The starting design is a 93-residue minibinder that lies against a bacterial ferric uptake regulator of the Fur family, pairing one of its strands with a strand of the target and resting a helix alongside.

Target sequence: MACNREQLTQLIEQRHLRATEARCRILELLHETHEHYTPEEMLEALRERGKPLSIATLYQNLAKLAEAGLISRFVGPDGHTRYDVNTEPHHHLVCKICGRMVDVGVEGPLERLRPTALFEEEEDEVAAWSVGDVHLEFHGVCPACRAKMAHEEKRTA

Starting design: GVSDLSEEERLEILKKKLRLLRKLVKEKAKKYNKDAKVYAAALLLGDEYAIINIAVKDKDGNYPYLRYQVPIDLSEEAIERFAEDLVKEVYLR

Co-folded model of the target and the binder:
């Protein structure tokens, strides 16, 4: 979905942030290109568009946008952190085969979810957290990839 | 692949990777804060990913919360790059 400046301002302000020029430039880039950028790639892309930011300004605003739920952090196979826009709703289906992402809502009592420590050394920290918000990503297999897998099983059977 | 493993096997991989990540983040954060402390928690997300929530003491003494979706089978070299990116985000803003 391409957003004009007024729409970007509304998205930012609905999350109780000031719609600064830097925040608008970042969101405009992500919405327009639909790319997953490292901060360095983002700086270059902004520079090429005549909209440069300093590295410090970029990191500050990525942090604010992520805290507000407008963007998310993903670590790629190379280990580098990349950013992508969130759209409403905040939950996603993600195909683990091809990477197709679909926005979804979730029915049911999300407020009953309680994180528990996976590791004994983390028990005291996890118990001490005050949990406010839940953002779910469901990883599975999209219909197209499921059809390919079913076809391959018939061929090899 | 990790998608063929049991949940217990995936948890063991995640546990190892999380320990390495915490160690590397702490080491790299020492350049900015000798008293750096790292809190982290993780949750499996399907067969191949985890959500990692991690906090590192910043220059103001706060522990900003950072949330990442991460492949559980990252190489040690990739985990080091992840730790470097995380420390940059905490301290270069």
């Amino acid at each position: 979905m391409a957003c004009n400046r007024e729409q970007l301002t509304q998205l930012i302000e609905q999350r109780h942030l000031r719609a600064t020029e830097a925040r608008c430039r970042i969101l405009e880039l992500l919405h327009e290109t639909h790319e997953h950028y490292t901060p360095e790639e983002m700086l270059e892309a902004l520079r090429e568009r005549g909209k440069p930011l300093s590295i410090a300004t970029l990191y500050q605003n990525l942090a604010k946008l992520a805290e507000a739920g407008l963007i998310s952090r993903f670590v790629g196979p190379d280990g580098h952190t990349r950013y992508d826009v969130n759209t409403e709703p905040h939950h996603h289906l993600v195909c683990k085969i091809c990477g197709r992402m679909v926005d979804v809502g979730v029915e049911g009592p999300l407020e009953r979810l309680r994180p528990t420590a996976l590791f004994e050394e983390e028990e005291d920290e996890v118990a001490a957290w005050s949990v406010g918000d839940v953002h779910l990503e469901f990883h599975g297999v999209c219909p197209a990839c499921r059809a390919k897998m079913a076809h391959e099983e018939k061929r090899t059977a | 692949g990790v998608s063929d493993l049991s949940e217990e096997e995936r948890l063991e991989i995640l546990k190892k990777k999380l320990r390495l990540l915490r160690k590397l983040v702490k080491e790299k954060a020492k350049k900015y804060n000798k008293d750096a402390k790292v809190y982290a928690a993780a949750l499996l997300l399907g067969d191949e990913y985890a959500i990692i929530n991690i906090a590192v003491k910043d220059k103001d003494g706060n522990y900003p919360y950072l949330r990442y979706q991460v492949p559980i089978d990252l190489s040690e070299e990739a985990i080091e790059r992840f730790a470097e990116d995380l420390v940059k985000e905490v301290y270069l803003r």

In the binder's third strand, Gln69 makes backbone hydrogen bonds with the target's Arg73 and Val75, while Tyr68, Val70 and Pro71 gather around Val75. The binder's second helix runs past the target's Asp78 to Thr81, and its Glu89 forms a salt bridge with the target's Arg73. The binder's tail reaches a target helix bearing Tyr59 and Gln60. All structures and outcomes here come from computational prediction, assessed at the interface, and none is measured.

The sequence containing Lys30Arg and Leu43Gly is predicted to bind the target more tightly than the starting design. Neither binder position, in the first helix and first strand respectively, holds a steady target contact before or after. The pose shifts, and the binder's Lys88 loses its salt bridge with the target's Glu40, so the contacts do not explain the gain. Both edits are carried forward in the running best.

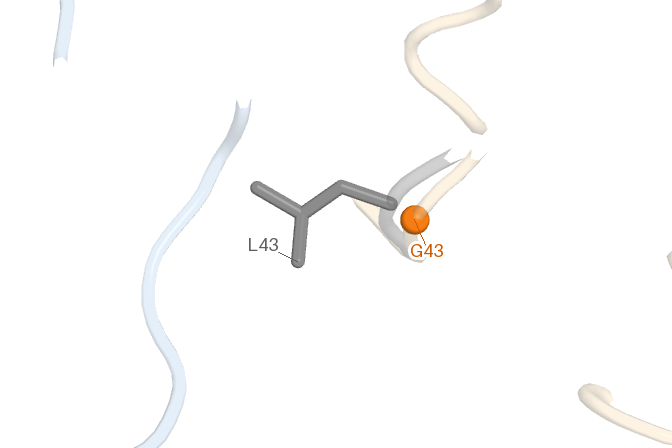
Leu43Gly, with the old binder laid onto the new pose and no target residue near enough to draw; in the close-ups, old side chains are gray, new ones orange and target residues blue. Each close-up shows one of several predicted models, with close polar atoms joined by dashes; some don't hold up in repeat predictions, and the text doesn't count them.

One would expect the variant with Gln69Val and Ala78Met to bind more weakly than the running best. Binder Val69 keeps the backbone hydrogen bonds and the contact with the target's Phe74. In the second helix, Ala78 only grazes the target's Pro77, Asp78 and Gly79, whereas methionine presses against Asp78 and Gly79, and the binder moves. Crowding at this target loop is a possible cause, though either edit could be responsible.

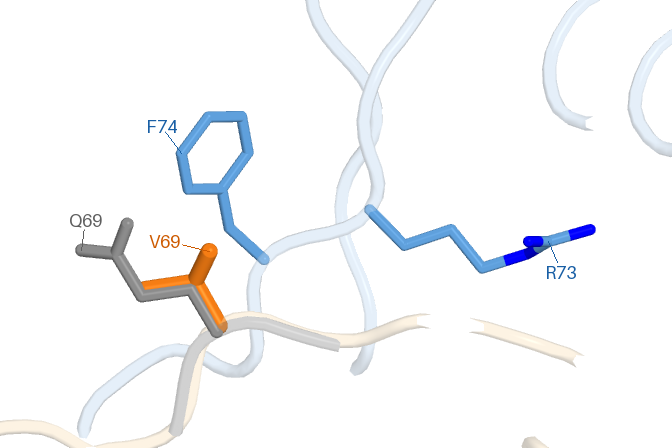
Gln69Val beside the target's Arg73 and Phe74, with the old binder laid onto the new pose.

Swap in Phe82Met and the binder ends up weaker in the prediction. At this second-helix position, both residues touch the target's Val75 and make a backbone hydrogen bond with its Gly79. The pose changes, however, and binder Pro71 leaves Val75. A rigid ring probably supports this hydrophobic cluster better than a flexible chain, and a new salt bridge from binder Arg93 to the target's Glu67 does not make up the difference.

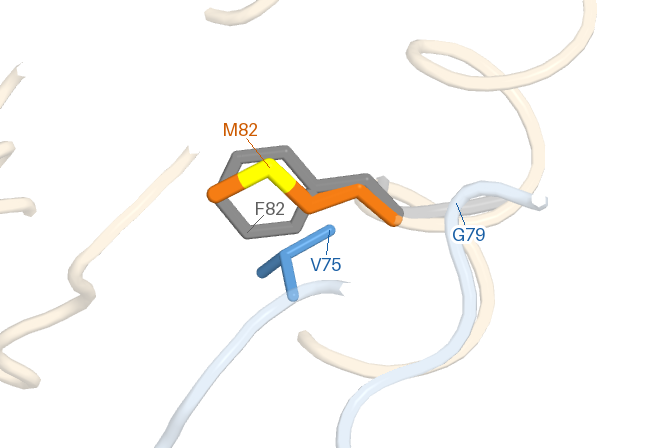
Phe82Met with the target's Val75 and Gly79, the old binder overlaid on the new pose.

The sequence containing Tyr65His and Arg93Asn is computed to bind more loosely. Binder position 65, in the third strand, has no lasting target contact with either residue. At the tail, arginine lies against the target's Tyr59 and Gln60, while the shorter asparagine keeps only Gln60. As the binder resettles, its Leu66 loses contact with the target's Arg73 and its Glu89 packs against that residue. Lost reach at the tail may matter, but the edits are not separated.

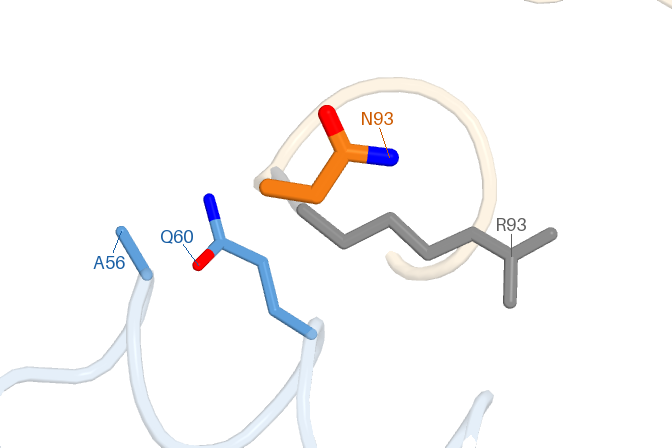
Arg93Asn near the target's Ala56 and Gln60, with the old binder laid onto the new pose.

One would expect the Tyr68Phe variant to bind about as tightly as the running best. With or without its hydroxyl, this third-strand ring sits against the target's Arg73, Val75 and Thr81, suggesting that the ring does the work. The pose adjusts and binder Lys88 regains its salt bridge with the target's Glu40, to no clear benefit. The running best keeps tyrosine.

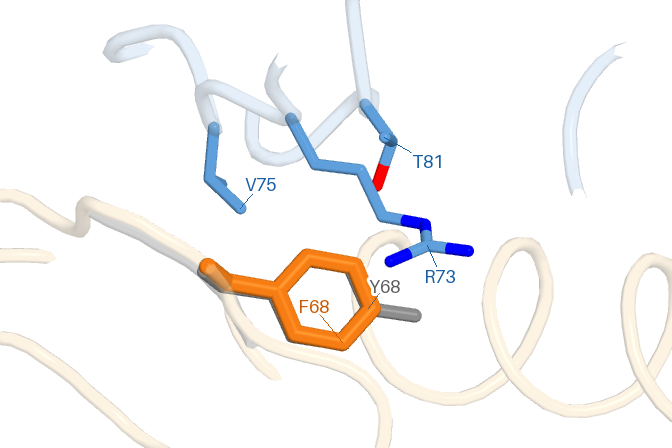
Tyr68Phe among the target's Arg73, Val75 and Thr81, the old binder overlaid on the new pose.

Swap in Leu74Ala and Leu92Glu and the modelled binder ends up far weaker. Leu74, in the loop after the binder's third strand, rests on the target's Pro77, a hydrophobic contact that alanine gives up. Binder Leu92 has no steady contact in the running best, and glutamate there merely brushes the target's Ala56 and Tyr59 in a shifted pose. Both uncovering the proline and bringing a charge toward largely nonpolar side chains could be costly.

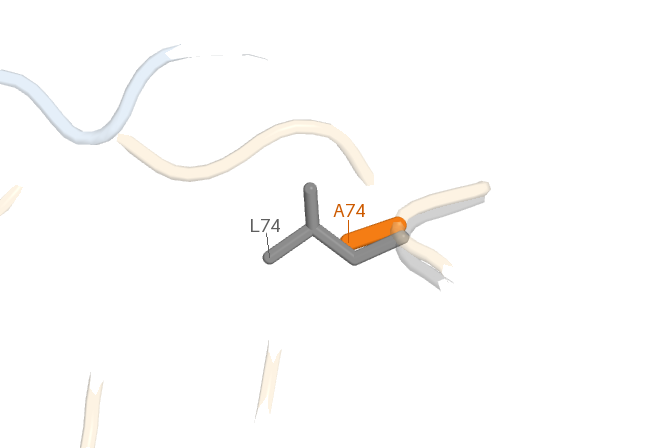
Leu74Ala, with the old binder laid onto the new pose and no target residue close enough to show.

The sequence containing Glu7Asp and Arg67Glu is predicted to bind with essentially unchanged tightness. Binder position 7, in the first helix, makes no steady target contact either way. In the third strand, Arg67 hydrogen bonds to the target's His90, while glutamate only skims the target's Arg73. The binder shifts and its Leu66 also slips off Arg73, so these contacts appear dispensable here. Neither edit is kept.

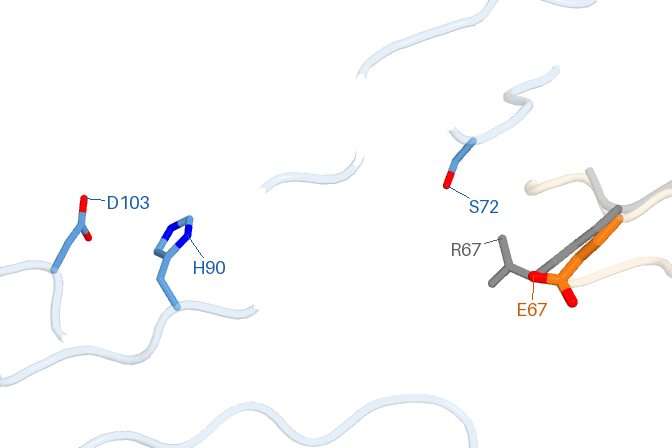
Arg67Glu with the target's Ser72, His90 and Asp103.

One would expect the variant with Leu45Lys and Ile52Val to bind more tightly than the running best. Leu45, in the binder's first strand, has no steady partner on the target, but lysine forms a salt bridge with the target's Asp103 as the pose moves. Position 52, in the binder's second strand, remains without a regular contact. The new charge pair is the likeliest explanation, although the valine could contribute through the binder's own packing. Both edits join the running best.

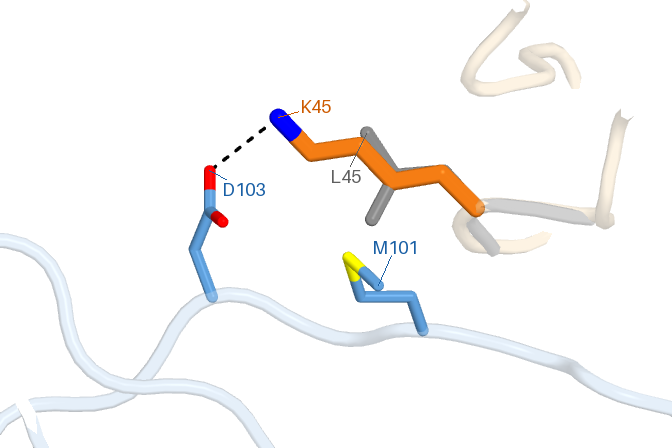
Leu45Lys near the target's Met101 and Asp103, with the old binder laid onto the new pose.

Swap in Pro71Ala and Leu92Phe and the binder ends up with weaker predicted binding. In the third strand, alanine exchanges the proline's packing on the target's Val75 for a backbone hydrogen bond to it, which proline, lacking an amide hydrogen, cannot donate. Binder Leu92 now lies against the target's Tyr59, and phenylalanine does likewise. The proline's nonpolar ring may be worth more than the hydrogen bond, or the larger tail residue may fit less well.

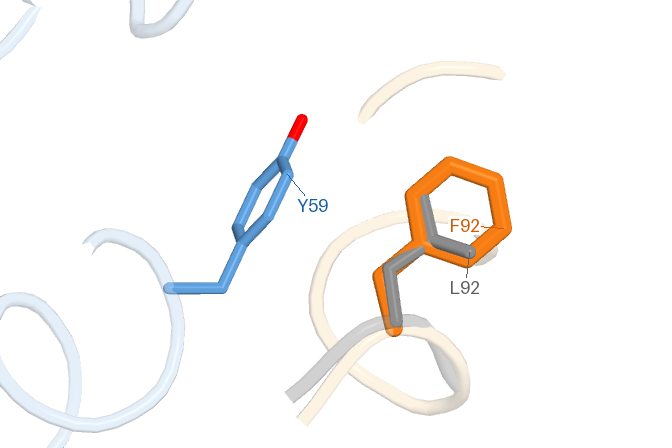
Leu92Phe beside the target's Tyr59, the old binder overlaid on the new pose.

The sequence containing Tyr68Phe and Glu84Thr is computed to bind about as tightly as the running best. Despite a change in pose, the binder's ring again keeps its contacts with the target's Arg73, Val75 and Thr81. Position 84, in the binder's second helix, engages the target with neither residue. The running best stays as it is.

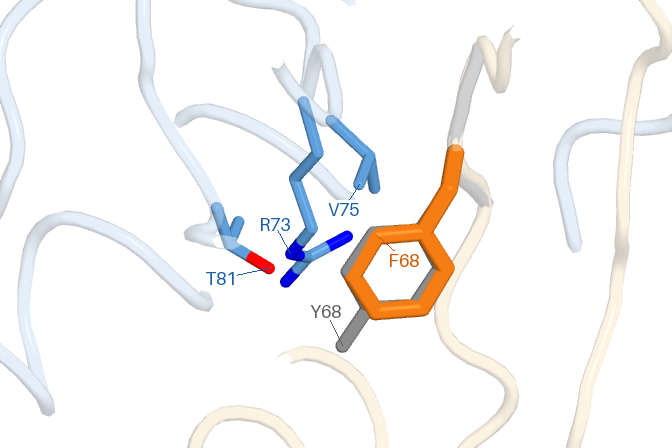
Tyr68Phe against the target's Arg73, Val75 and Thr81, with the old binder laid onto the new pose.

One would expect the variant with Asp85Thr and Arg93Tyr to bind more weakly. From the binder's second helix, Asp85 hydrogen bonds to the target's His80 and the backbone of Thr81, whereas threonine hardly reaches Thr81. At the tail, tyrosine keeps the target's Tyr59 but trades Gln60 and Ala63 for Ala56. In the altered pose, binder Ala78 meets the target's Asp78, while binder Glu89 and Leu92 come away from Tyr59. The lost hydrogen bonds and the rearranged tail are both plausible causes.

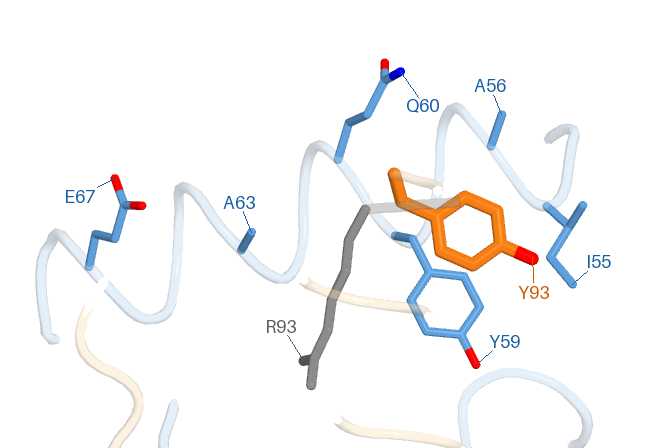
Arg93Tyr with target residues including Ala56, Tyr59, Gln60 and Ala63.

Swap in Arg67Glu and Tyr68Arg and the binder ends up far weaker in the prediction, with no reliable pose from which to read new contacts. In the running best, Arg67 only grazes the target's Arg73 and His92, while Tyr68 covers the target's Arg73, Val75 and Thr81. Since Arg67Glu was tolerated in an earlier variant, suspicion falls on Tyr68Arg. It would remove the ring and put a positive charge next to the target's own arginine.

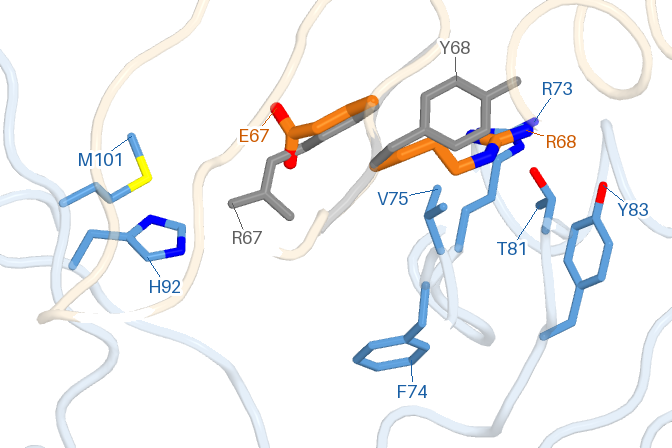
Tyr68Arg and Arg67Glu, with the variant laid onto the earlier design's pose, near target residues including Arg73, Val75, Thr81 and His92.

The sequence containing Leu66Met is predicted to bind with much the same tightness. The pose shifts, but methionine lies along the target's Arg73 as leucine does. This third-strand position seems to accept either nonpolar chain, and the running best retains leucine.

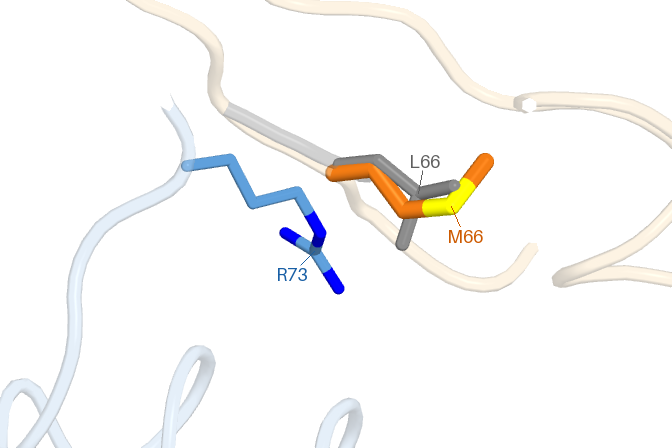
Leu66Met beside the target's Arg73, the old binder overlaid on the new pose.

One would expect the Ala78His variant to bind more weakly than the running best. Where the binder's alanine just skims the target's loop, histidine hydrogen bonds to the backbone of Pro77 and presses on Asp78 and Gly79, and the pose moves. Added contact evidently need not help. Together with the earlier methionine variant, this suggests that a bulky side chain here disturbs how the helix sits against the loop.

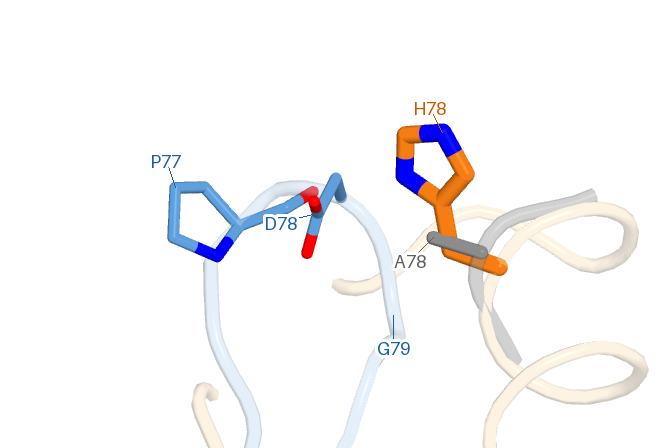
Ala78His with the target's Pro77, Asp78 and Gly79.

Swap in Pro64Met and the modelled binder ends up stronger. Pro64, in the binder's third strand, has no steady target contact, and methionine only lightly touches the target's Ala63 and Arg73, while binder Arg93 loses its contact with Ala63. Such small differences hardly explain the gain, though removing a proline may let the strand adopt a more favorable shape. The edit is carried forward.

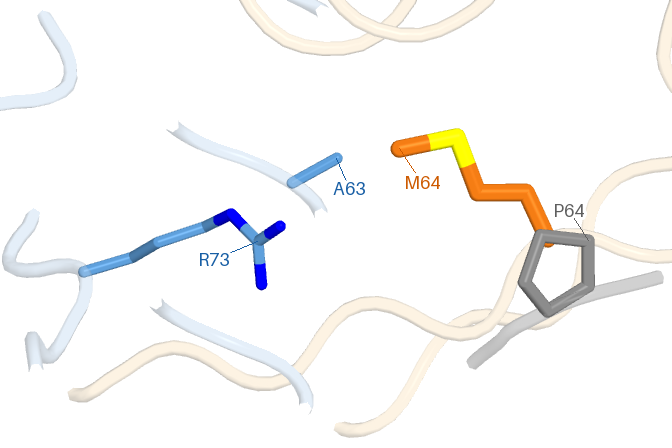
Pro64Met near the target's Ala63 and Arg73, with the old binder laid onto the new pose.

The sequence containing Tyr68Phe and Arg93Gln is computed to bind about as tightly as the running best. The binder's ring holds its place on the target's Arg73, Val75 and Thr81, and glutamine preserves the tail's contacts with the target's Tyr59 and Gln60. Binder position 93 therefore seems to need reach more than positive charge. Neither edit is adopted.

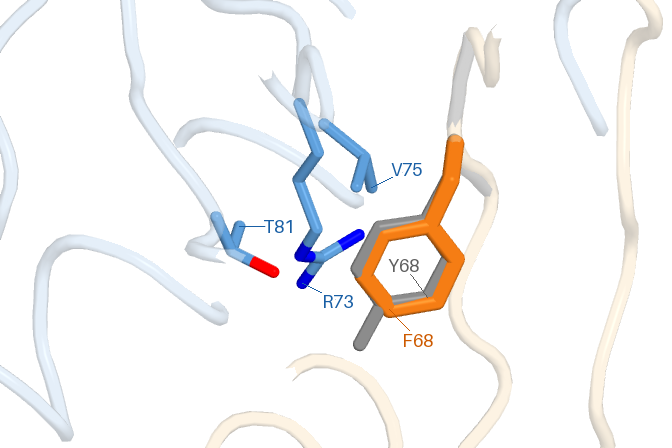
Tyr68Phe with the target's Arg73, Val75 and Thr81, the old binder overlaid on the new pose.

The best design overall carries Lys30Arg, Leu43Gly, Leu45Lys, Ile52Val and Pro64Met. It is predicted to bind far more tightly than the starting design, with a confidently modelled interface.

Final design: GVSDLSEEERLEILKKKLRLLRKLVKEKARKYNKDAKVYAAAGLKGDEYAIVNIAVKDKDGNYMYLRYQVPIDLSEEAIERFAEDLVKEVYLR

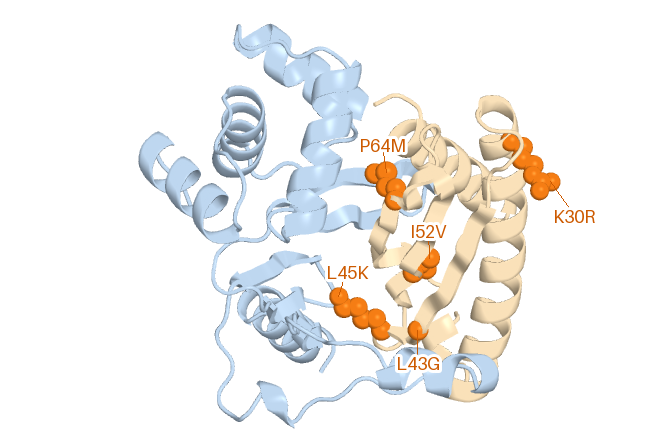
The whole final complex, with the target pale blue, the binder pale orange and side chains that differ from the start as orange spheres.

For this target, the predictions favor keeping the strand pairing between binder position 69 and the target's Arg73 and Val75, with nonpolar side chains around it. That means tyrosine or phenylalanine at binder position 68, Val70, Pro71 and Phe82 on the target's Val75, Leu74 on its Pro77, and leucine or methionine at binder position 66. The favored designs also retain the hydrogen bonds of binder Arg81 and Asp85 to the target's Asp78 to Thr81 stretch, and those of binder Glu89 to the target's Arg73 and Tyr83. At the binder's tail they have Leu92 on the target's Tyr59, followed by arginine or glutamine reaching both Tyr59 and Gln60.

The predicted gains come from outside this core, with methionine at binder position 64 the only one isolated. Lysine at binder position 45 belongs to a favorable pair, although its salt bridge to the target's Asp103 is not among the final design's steady contacts. The predictions argue against bulk at binder position 78 and methionine at 82. Less certainly, because the edits came in pairs, they also disfavor arginine at 68, glutamate at 92, and giving up the binder's Pro71, Leu74 or Asp85.